The target is the YjcQ protein from Lachnospiraceae.

Target sequence: MKRGIDMGTQLSKDADKLLCILYKKYLDKRKENVPKNDAKLCGGSNLIRDTLVPNWSLSDVDNTCWELSRAGMLKVNGSNNSIYLVWLSDSGIVYMENRFKNGVKEVTEFLTSFIP

Starting nanobody, numbered sequentially along the chain: QVQLQESGGGLVQAGGSLRLSCAASGSLDSFINVGWYRQAPGKEREQVAGINIKGKTNYADSVKGRFTISRDNDTVYLQMNSLKPEDTAVYYCAAIDVLDYLRGGGYSYWGQGTQVTVSS

Predicted complex (target, then binder):
Amino acid sequence: MKRGIDMGTQLSKDADKLLCILYKKYLDKRKENVPKNDAKLCGGSNLIRDTLVPNWSLSDVDNTCWELSRAGMLKVNGSNNSIYLVWLSDSGIVYMENRFKNGVKEVTEFLTSFIP
Amino acid sequence: QVQLQESGGGLVQAGGSLRLSCAASGSLDSFINVGWYRQAPGKEREQVAGINIKGKTNYADSVKGRFTISRDNDTVYLQMNSLKPEDTAVYYCAAIDVLDYLRGGGYSYWGQGTQVTVSS
């Protein structure tokens, strides 16, 4: 019997949305032949907010990145108030590959669920 | 990097049909919406038809029942039947990436356009 084995894989709605957005961006870069280690880089929280989720406060981006880091989905370099660099972890990529086996189409379809 | 190219335009008599194609240089799987727009001389560009990633379609009232949008992999089609002189316009294929849509952006991928001329 297998029950909630990994508490780090139960994400808040905001964390799930942000992770999917970052993963979609990763897939876009990989399709453009960006090397994997470069494609995993997401930048700092200011860049993530300004380019991907401009309607979020910086505080919400920071807190969500830390939530995803505690869940093993991201690596984060920074402090509470200043995240300098975020990237997808190898575990995060494997998790998302298993979740979206048909790649970018499934991610795109899932992301439509956040559109009112 | 994805580029859209329309084809299938031309001159046709009223009552005739044309089938427009929009070919993508890459996958359309990132695009929440792909649509056809048209612009007649001296008029503003208007949406004609759209299809989303899940296959749901929408149409302008002026073309309902006459035009059909469809998607086959990375090509989007517009079947135009019962054409009228007022359908004369340059037809553009356009697409919006899901990430652009989520952040409040508009259509950012456009083709060069294909001329449709309907003679009376």

All structures and binding effects described here are computed estimates that only experiments could confirm.

## Round 1: D29S and L99S

The mutations D29S and L99S are together predicted to bind far worse. In the parent sequence, D29 of CDR1 rests against target K105 and makes a backbone hydrogen bond to T108, while L99 of CDR3 lies against target I21, K24 and K25.

The variant cannot be placed reliably on the target, so its contacts are unknown. Serine is probably too small and polar to cover an isoleucine and the carbon stems of lysines as leucine does, but either mutation could be responsible. The starting design remains the parent.

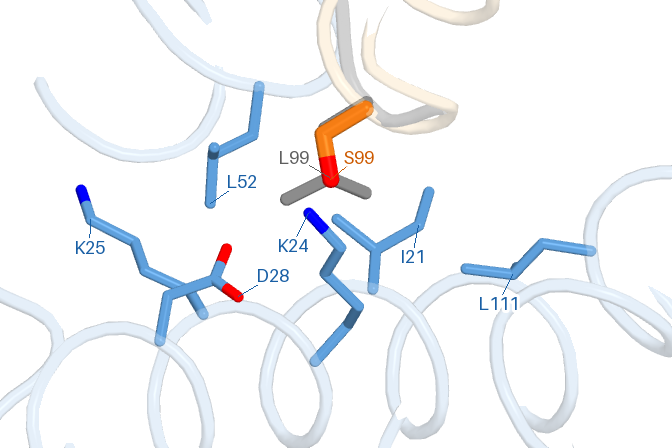
L99S near target I21, K24 and K25, with the old side chain in gray, the new one in orange and target residues in blue. In every panel, a dashed line is a polar contact in that particular model; a bond that most other predictions lack is treated as absent in the text.

## Round 2: S27A and D97F

The calculation strongly disfavors S27A with D97F. S27 in CDR1 only grazes target K31, whereas D97 in CDR3 forms a salt bridge with target K24, despite lying near the similarly charged D28.

No dependable binding arrangement emerges for the variant. Phenylalanine cannot make that salt bridge and needs much more room, so D97F is the likelier cause, though it is not tested alone. Neither mutation is kept.

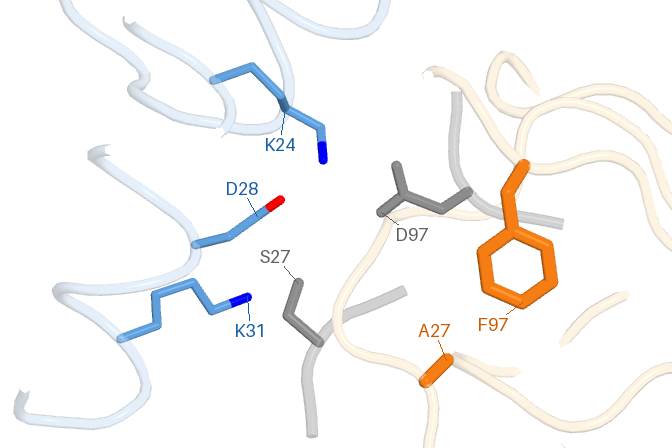
D97F and S27A, shown with target K24, D28 and K31.

## Round 3: S27N and L99E

S27N combined with L99E is expected to give a much weaker binder. N27 settles against target K31, and E99 trades the leucine's nonpolar contacts for salt bridges to target K24 and K25 and a contact with L52.

However, E99 also sits near the negative target D28, and the binder's D97 loses its own salt bridge to K24. The binder's S30 now bonds to K24 through the backbone. The new ion pairs may simply displace an existing one while sacrificing hydrophobic cover. The parent is unchanged.

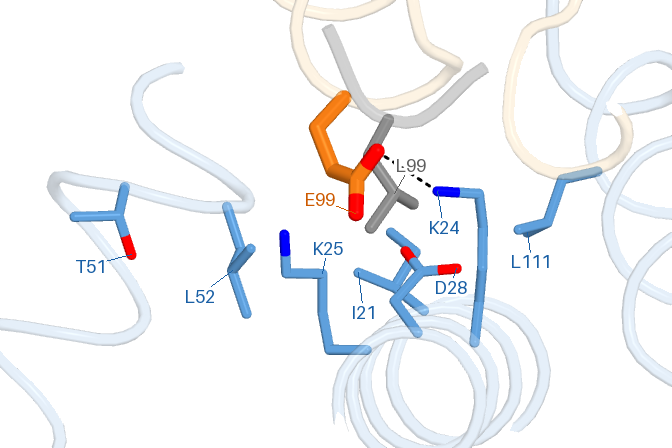
L99E among target I21, K24, K25, D28 and L52.

## Round 4: I32H and R103A

I32H and R103A are jointly predicted to be beneficial. In CDR1, H32 keeps the isoleucine's contacts with target T112 and I115 and adds a hydrogen bond to T112. The binder's I53 also reaches T112. In CDR3, A103 gives up the arginine's hydrogen bond to the backbone of target T51 but still touches P54.

Histidine offers a flat ring for packing and nitrogens for hydrogen bonding, which plausibly suits a threonine beside an isoleucine. The gain cannot be divided between the mutations, and both enter the parent sequence.

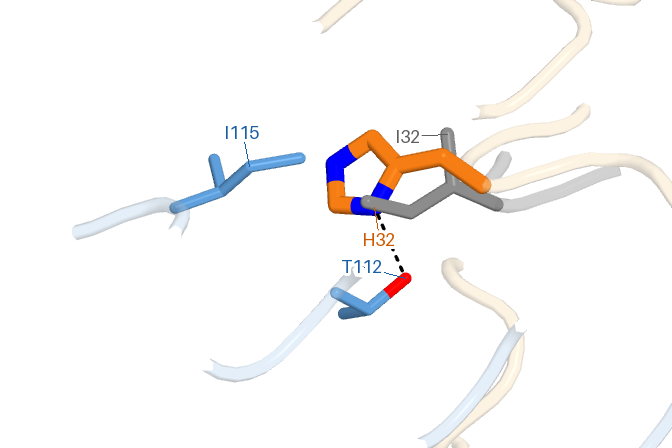
I32H beside target T112 and I115.

## Round 5: I53K

On its own, I53K is expected to hurt binding. The CDR2 isoleucine lies across target T108, E109 and T112 on one helix, and the lysine retains only T108. The binder's H32 loses its hold on T112, and its K54 leaves E109 and bonds to the backbone of target I115.

Although target E109 is close by, the new lysine forms no salt bridge. A compact, branched side chain seems to fit this surface better and to steady its neighbors. I53 stays.

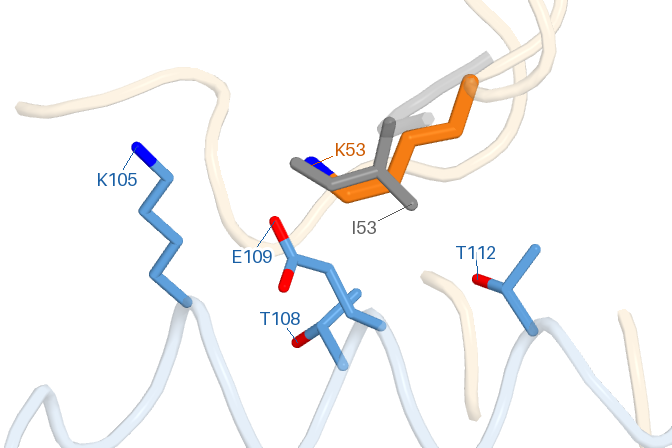
I53K against target K105, T108, E109 and T112.

## Round 6: N33A and K56R

With N33A and K56R, the nanobody is predicted to bind better. Position 33 in CDR1 has no stable contact with the target as either residue. In CDR2, K56 has none either, but R56 hydrogen-bonds to the backbone of P116, the last residue of the target. The binder's V98 also packs against target K24 in this model.

Arginine's broad guanidinium group is well suited to reaching backbone oxygens, though an indirect effect of A33 on loop shape could matter too. Both mutations are carried forward.

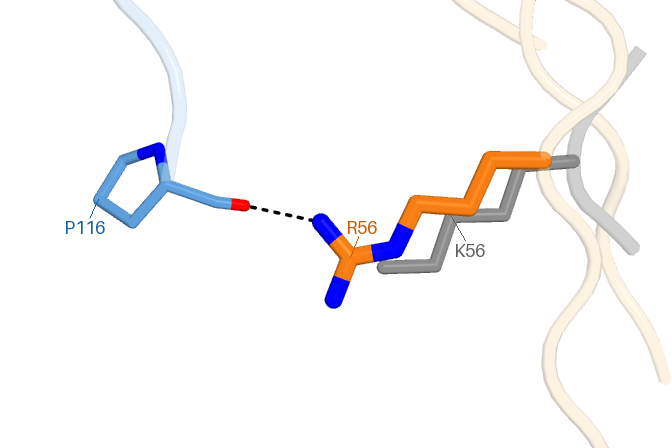
K56R next to target P116.

## Round 7: Y101R

The calculation favors Y101R. This CDR3 position rests on target I115 both before and after, as arginine's long stem can lie against a nonpolar group much as a ring does. Nothing else changes at the interface, so the contacts do not explain the improvement. R101 joins the parent sequence.

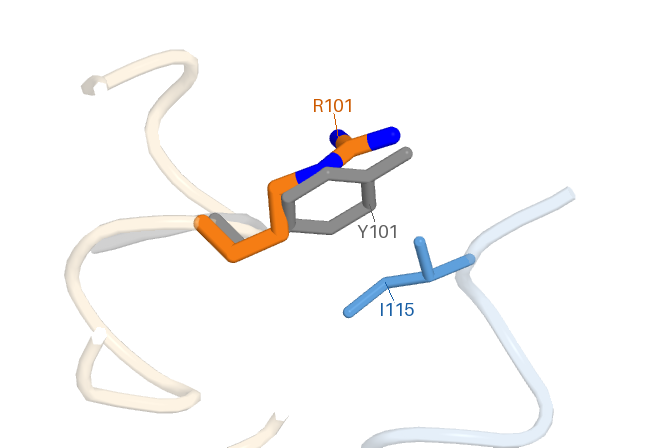
Y101R alongside target I115.

## Round 8: S30T and K54N

The pair S30T and K54N is predicted to be roughly neutral. In the current parent, S30 of CDR1 only brushes target K24, D28, V104 and T108, while T30 hydrogen-bonds to K24. In CDR2, K54 lies against target E109 and T112. N54 keeps E109 and bonds to its backbone but leaves T112, and the binder's I53 slips off target K105.

The added hydrogen bonds may just offset the lost packing. The parent is retained.

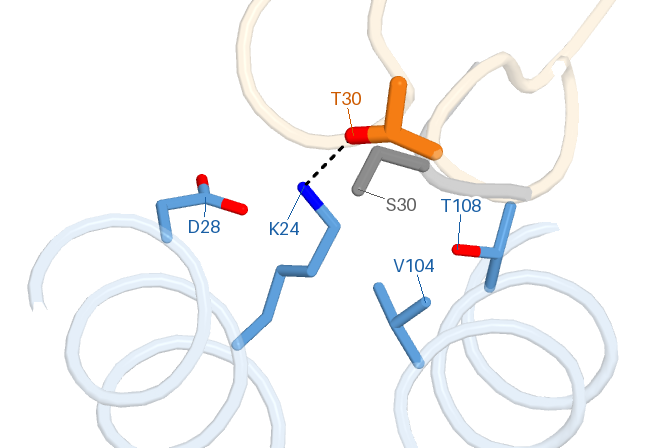
S30T with target K24, D28, V104 and T108.

## Round 9: V98F

V98F is predicted to be strongly deleterious. In CDR3, V98 nestles among target K24, T108 and L111, where two helices meet. F98 keeps K24 and L111, leaves T108 and extends to I21 and I115.

The neighbors give way: the binder's L102 loses target I21 and L111, and its L99 shifts from K24 toward L52. The ring appears to take space that the leucines already fill well, so a larger hydrophobic residue is no advantage here. V98 is kept.

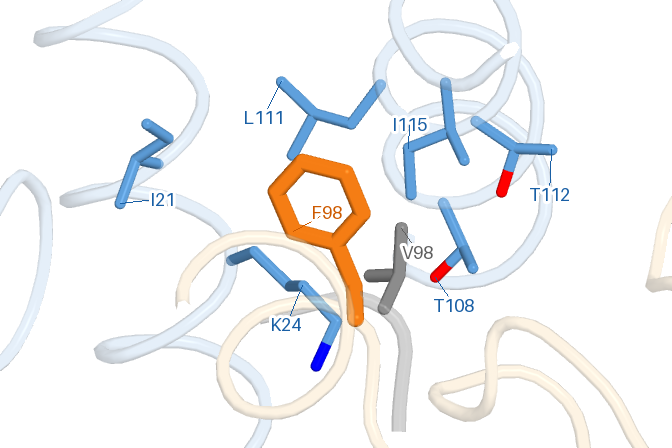
V98F amid target I21, K24, T108, L111 and I115.

## Round 10: F31G and V98I

A far weaker binder is expected from F31G with V98I. Position 31 in CDR1 makes only glancing contact with target T108 in either form. I98 keeps target L111 and reaches I115 but lets go of K24 and T108. The binder's K54 gains contacts with target I115 and P116, while CDR1 loses the D29 contacts with K105 and T108 and the H32 hydrogen bond to T112.

Even one extra carbon may be too much at position 98. Alternatively, glycine may loosen a loop that phenylalanine supports from within. Both mutations are dropped.

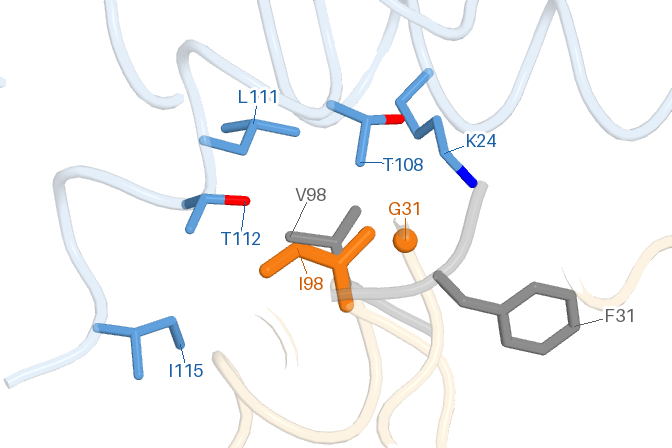
V98I and F31G near target K24, T108, L111 and I115.

## Round 11: D29Y and V98T

D29Y plus V98T is heavily disfavored by the calculation. Y29 preserves the aspartate's contact with target K105 and the backbone hydrogen bond to T108, but T98 holds only L111. The nanobody shifts on the target, with its H32 leaving T112 and its I53 leaving K105.

Threonine has nearly the shape of valine, with a hydroxyl replacing a methyl. This suggests that the site needs nonpolar character as well as the proper size, although the bulky Y29 may contribute to the shift. The parent stands.

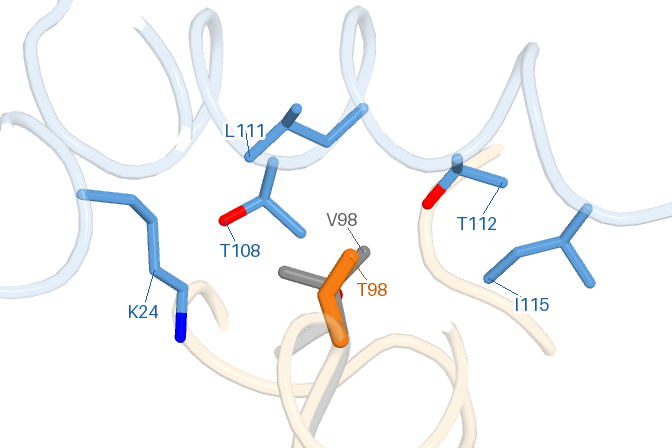
V98T with target K24, T108 and L111.

## Round 12: I53D and A103F

The variant carrying I53D and A103F is predicted to bind much worse. In the parent, I53 spans target K105, T108, E109 and T112, and A103 touches target P54.

The calculation finds no trustworthy position for this variant. Aspartate would remove nonpolar surface and bring a negative charge near E109, and phenylalanine might crowd P54. Both explanations are conjecture, and neither mutation is adopted.

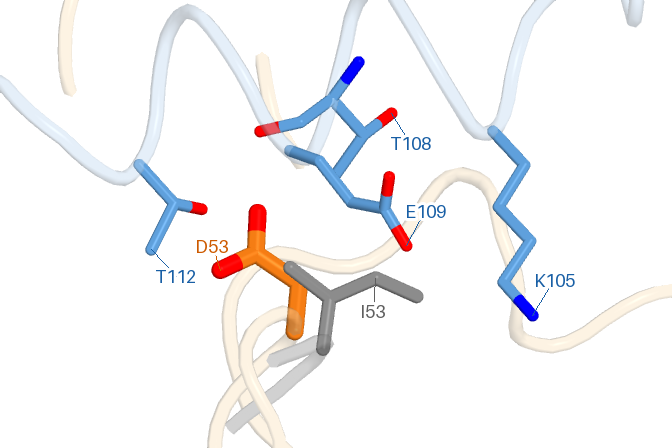
I53D laid onto the parent's pose, with target K105, T108, E109 and T112.

## Round 13: L102S and A103R

L102S together with A103R is expected to hurt binding severely. The CDR3 leucine covers a hydrophobic patch of target I21, L111 and I115. After mutation, neither S102 nor R103 keeps a lasting contact, the nanobody sits differently, and its I53 loses target K105.

The starting design accommodates arginine at position 103, so suspicion falls mainly on the serine, which cannot cover the patch. The parent sequence is kept.

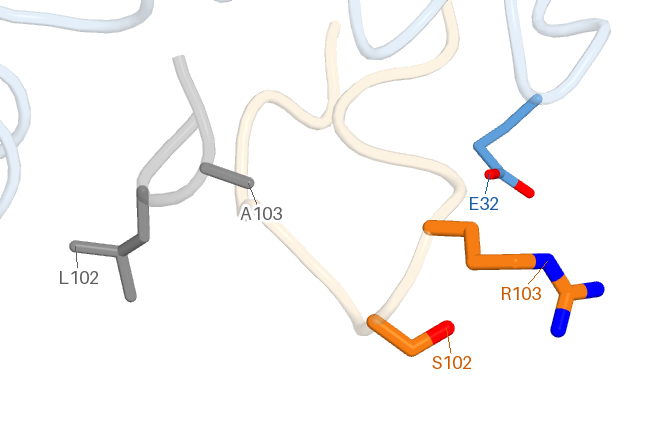
A103R and L102S, with the old binder laid onto the new pose and target E32 drawn.

## Round 14: I53F and L99R

The calculation strongly disfavors I53F with L99R. These replace aliphatic residues on both target helices, I53 along K105 to T112 and L99 against I21, K24 and K25.

The resulting complex is too uncertain for its contacts to be read. Arginine would put a positive charge beside the target's lysines, and a rigid ring may not follow the helix surface as isoleucine does. I53 and L99 remain.

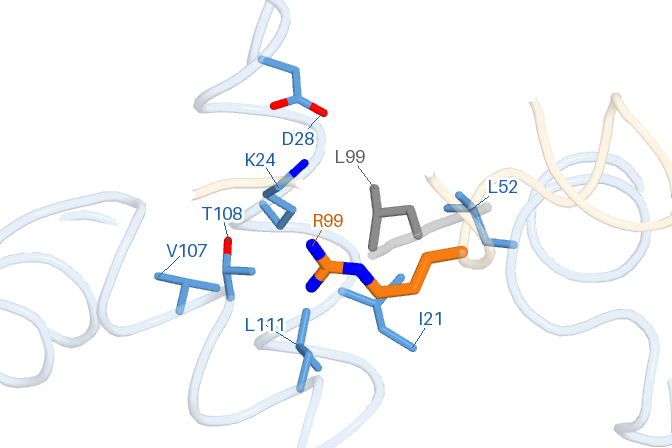
L99R laid onto the parent's pose, near target I21, K24, D28 and L52.

## Round 15: D97Y and A103P

Predicted binding is far worse with D97Y and A103P, both in CDR3. The parent's D97 pairs with target K24 and its A103 meets target P54, but the variant has no reliable modelled position.

As in round 2, an aromatic residue at position 97 removes the charge needed for the salt bridge. Proline could also distort the loop, so the cause is not isolated. Both mutations are discarded.

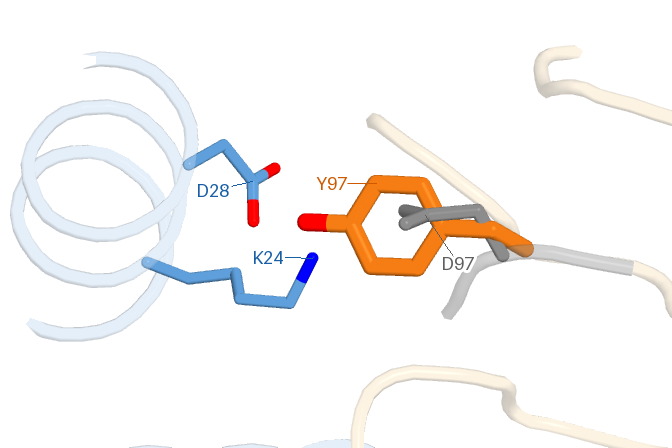
D97Y laid onto the parent's pose, beside target K24 and D28.

## Round 16: S30R

S30R is expected to leave binding about the same. Where serine hardly meets the target, arginine lies against D28, forms salt bridges with D28 and E32, and makes a backbone hydrogen bond to K24.

It also brings its positive charge close to K24. That repulsion, along with the modest worth of salt bridges exposed to water, may cancel the gain. S30 stays in the parent.

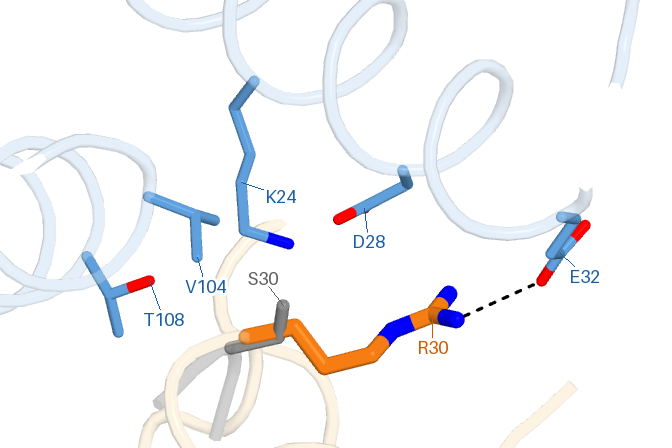
S30R among target K24, D28 and E32.

## Round 17: L102Y

L102Y is predicted to give a weaker binder. Tyrosine touches the same target residues as leucine, I21, L111 and I115. Elsewhere, the binder's N52 gains target T112 and its I53 loses K105.

These small changes do not clearly explain the result, though a flat ring with a polar tip may fit the aliphatic patch less closely. L102 is retained.

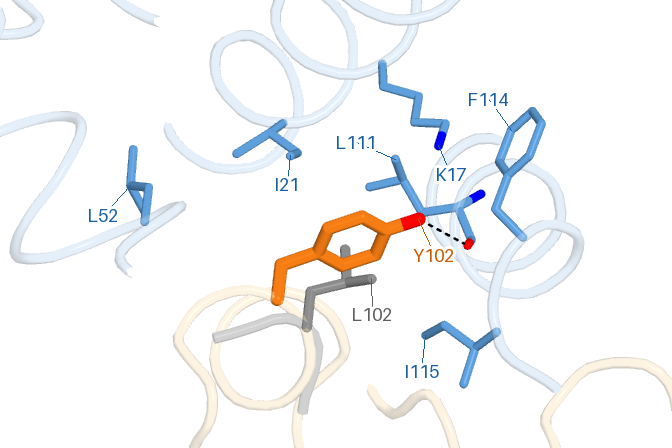
L102Y over target I21, L111 and I115.

## What the target favors

The best design is the parent established in round 7, carrying I32H, N33A, K56R, Y101R and R103A. It is predicted to bind far better than the starting nanobody, and its interface is modelled with confidence.

Final sequence: QVQLQESGGGLVQAGGSLRLSCAASGSLDSFHAVGWYRQAPGKEREQVAGINIKGRTNYADSVKGRFTISRDNDTVYLQMNSLKPEDTAVYYCAAIDVLDRLAGGGYSYWGQGTQVTVSS

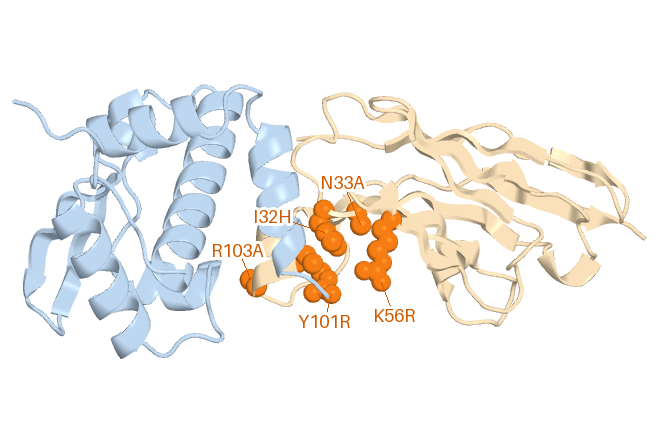
The final complex, with the target in pale blue, the binder in pale orange and side chains that differ from the start as orange spheres.

The predictions favor an aliphatic CDR3 core against the target's helices: a small valine at 98 among target K24, T108 and L111, a leucine at 102 on I21, L111 and I115, and a leucine at 99 against I21, K24 and K25. Beside them, the binder's D97 supplies a negative partner for target K24. The evidence for positions 97 and 99 comes only from paired mutations.

Along the target helix from K105 to T112, the calculation prefers a branched hydrophobic residue at binder position 53, flanked by D29 and K54. Histidine at 32, which both packs and hydrogen-bonds to target T112, belongs to a favored pair with alanine at 103. Arginine is favored at 101, beside target I115. It is also favored at 56 when paired with A33, although its bond to target P116 is not a firm feature of the final model. Position 30 tolerates different polar residues without predicted gain.

The predictions argue against aromatic rings at 97, 98 or 102, small polar residues in the hydrophobic core, and charges at 53 or 99. On this surface, extra salt bridges and hydrogen bonds are not expected to make up for disturbing close nonpolar packing.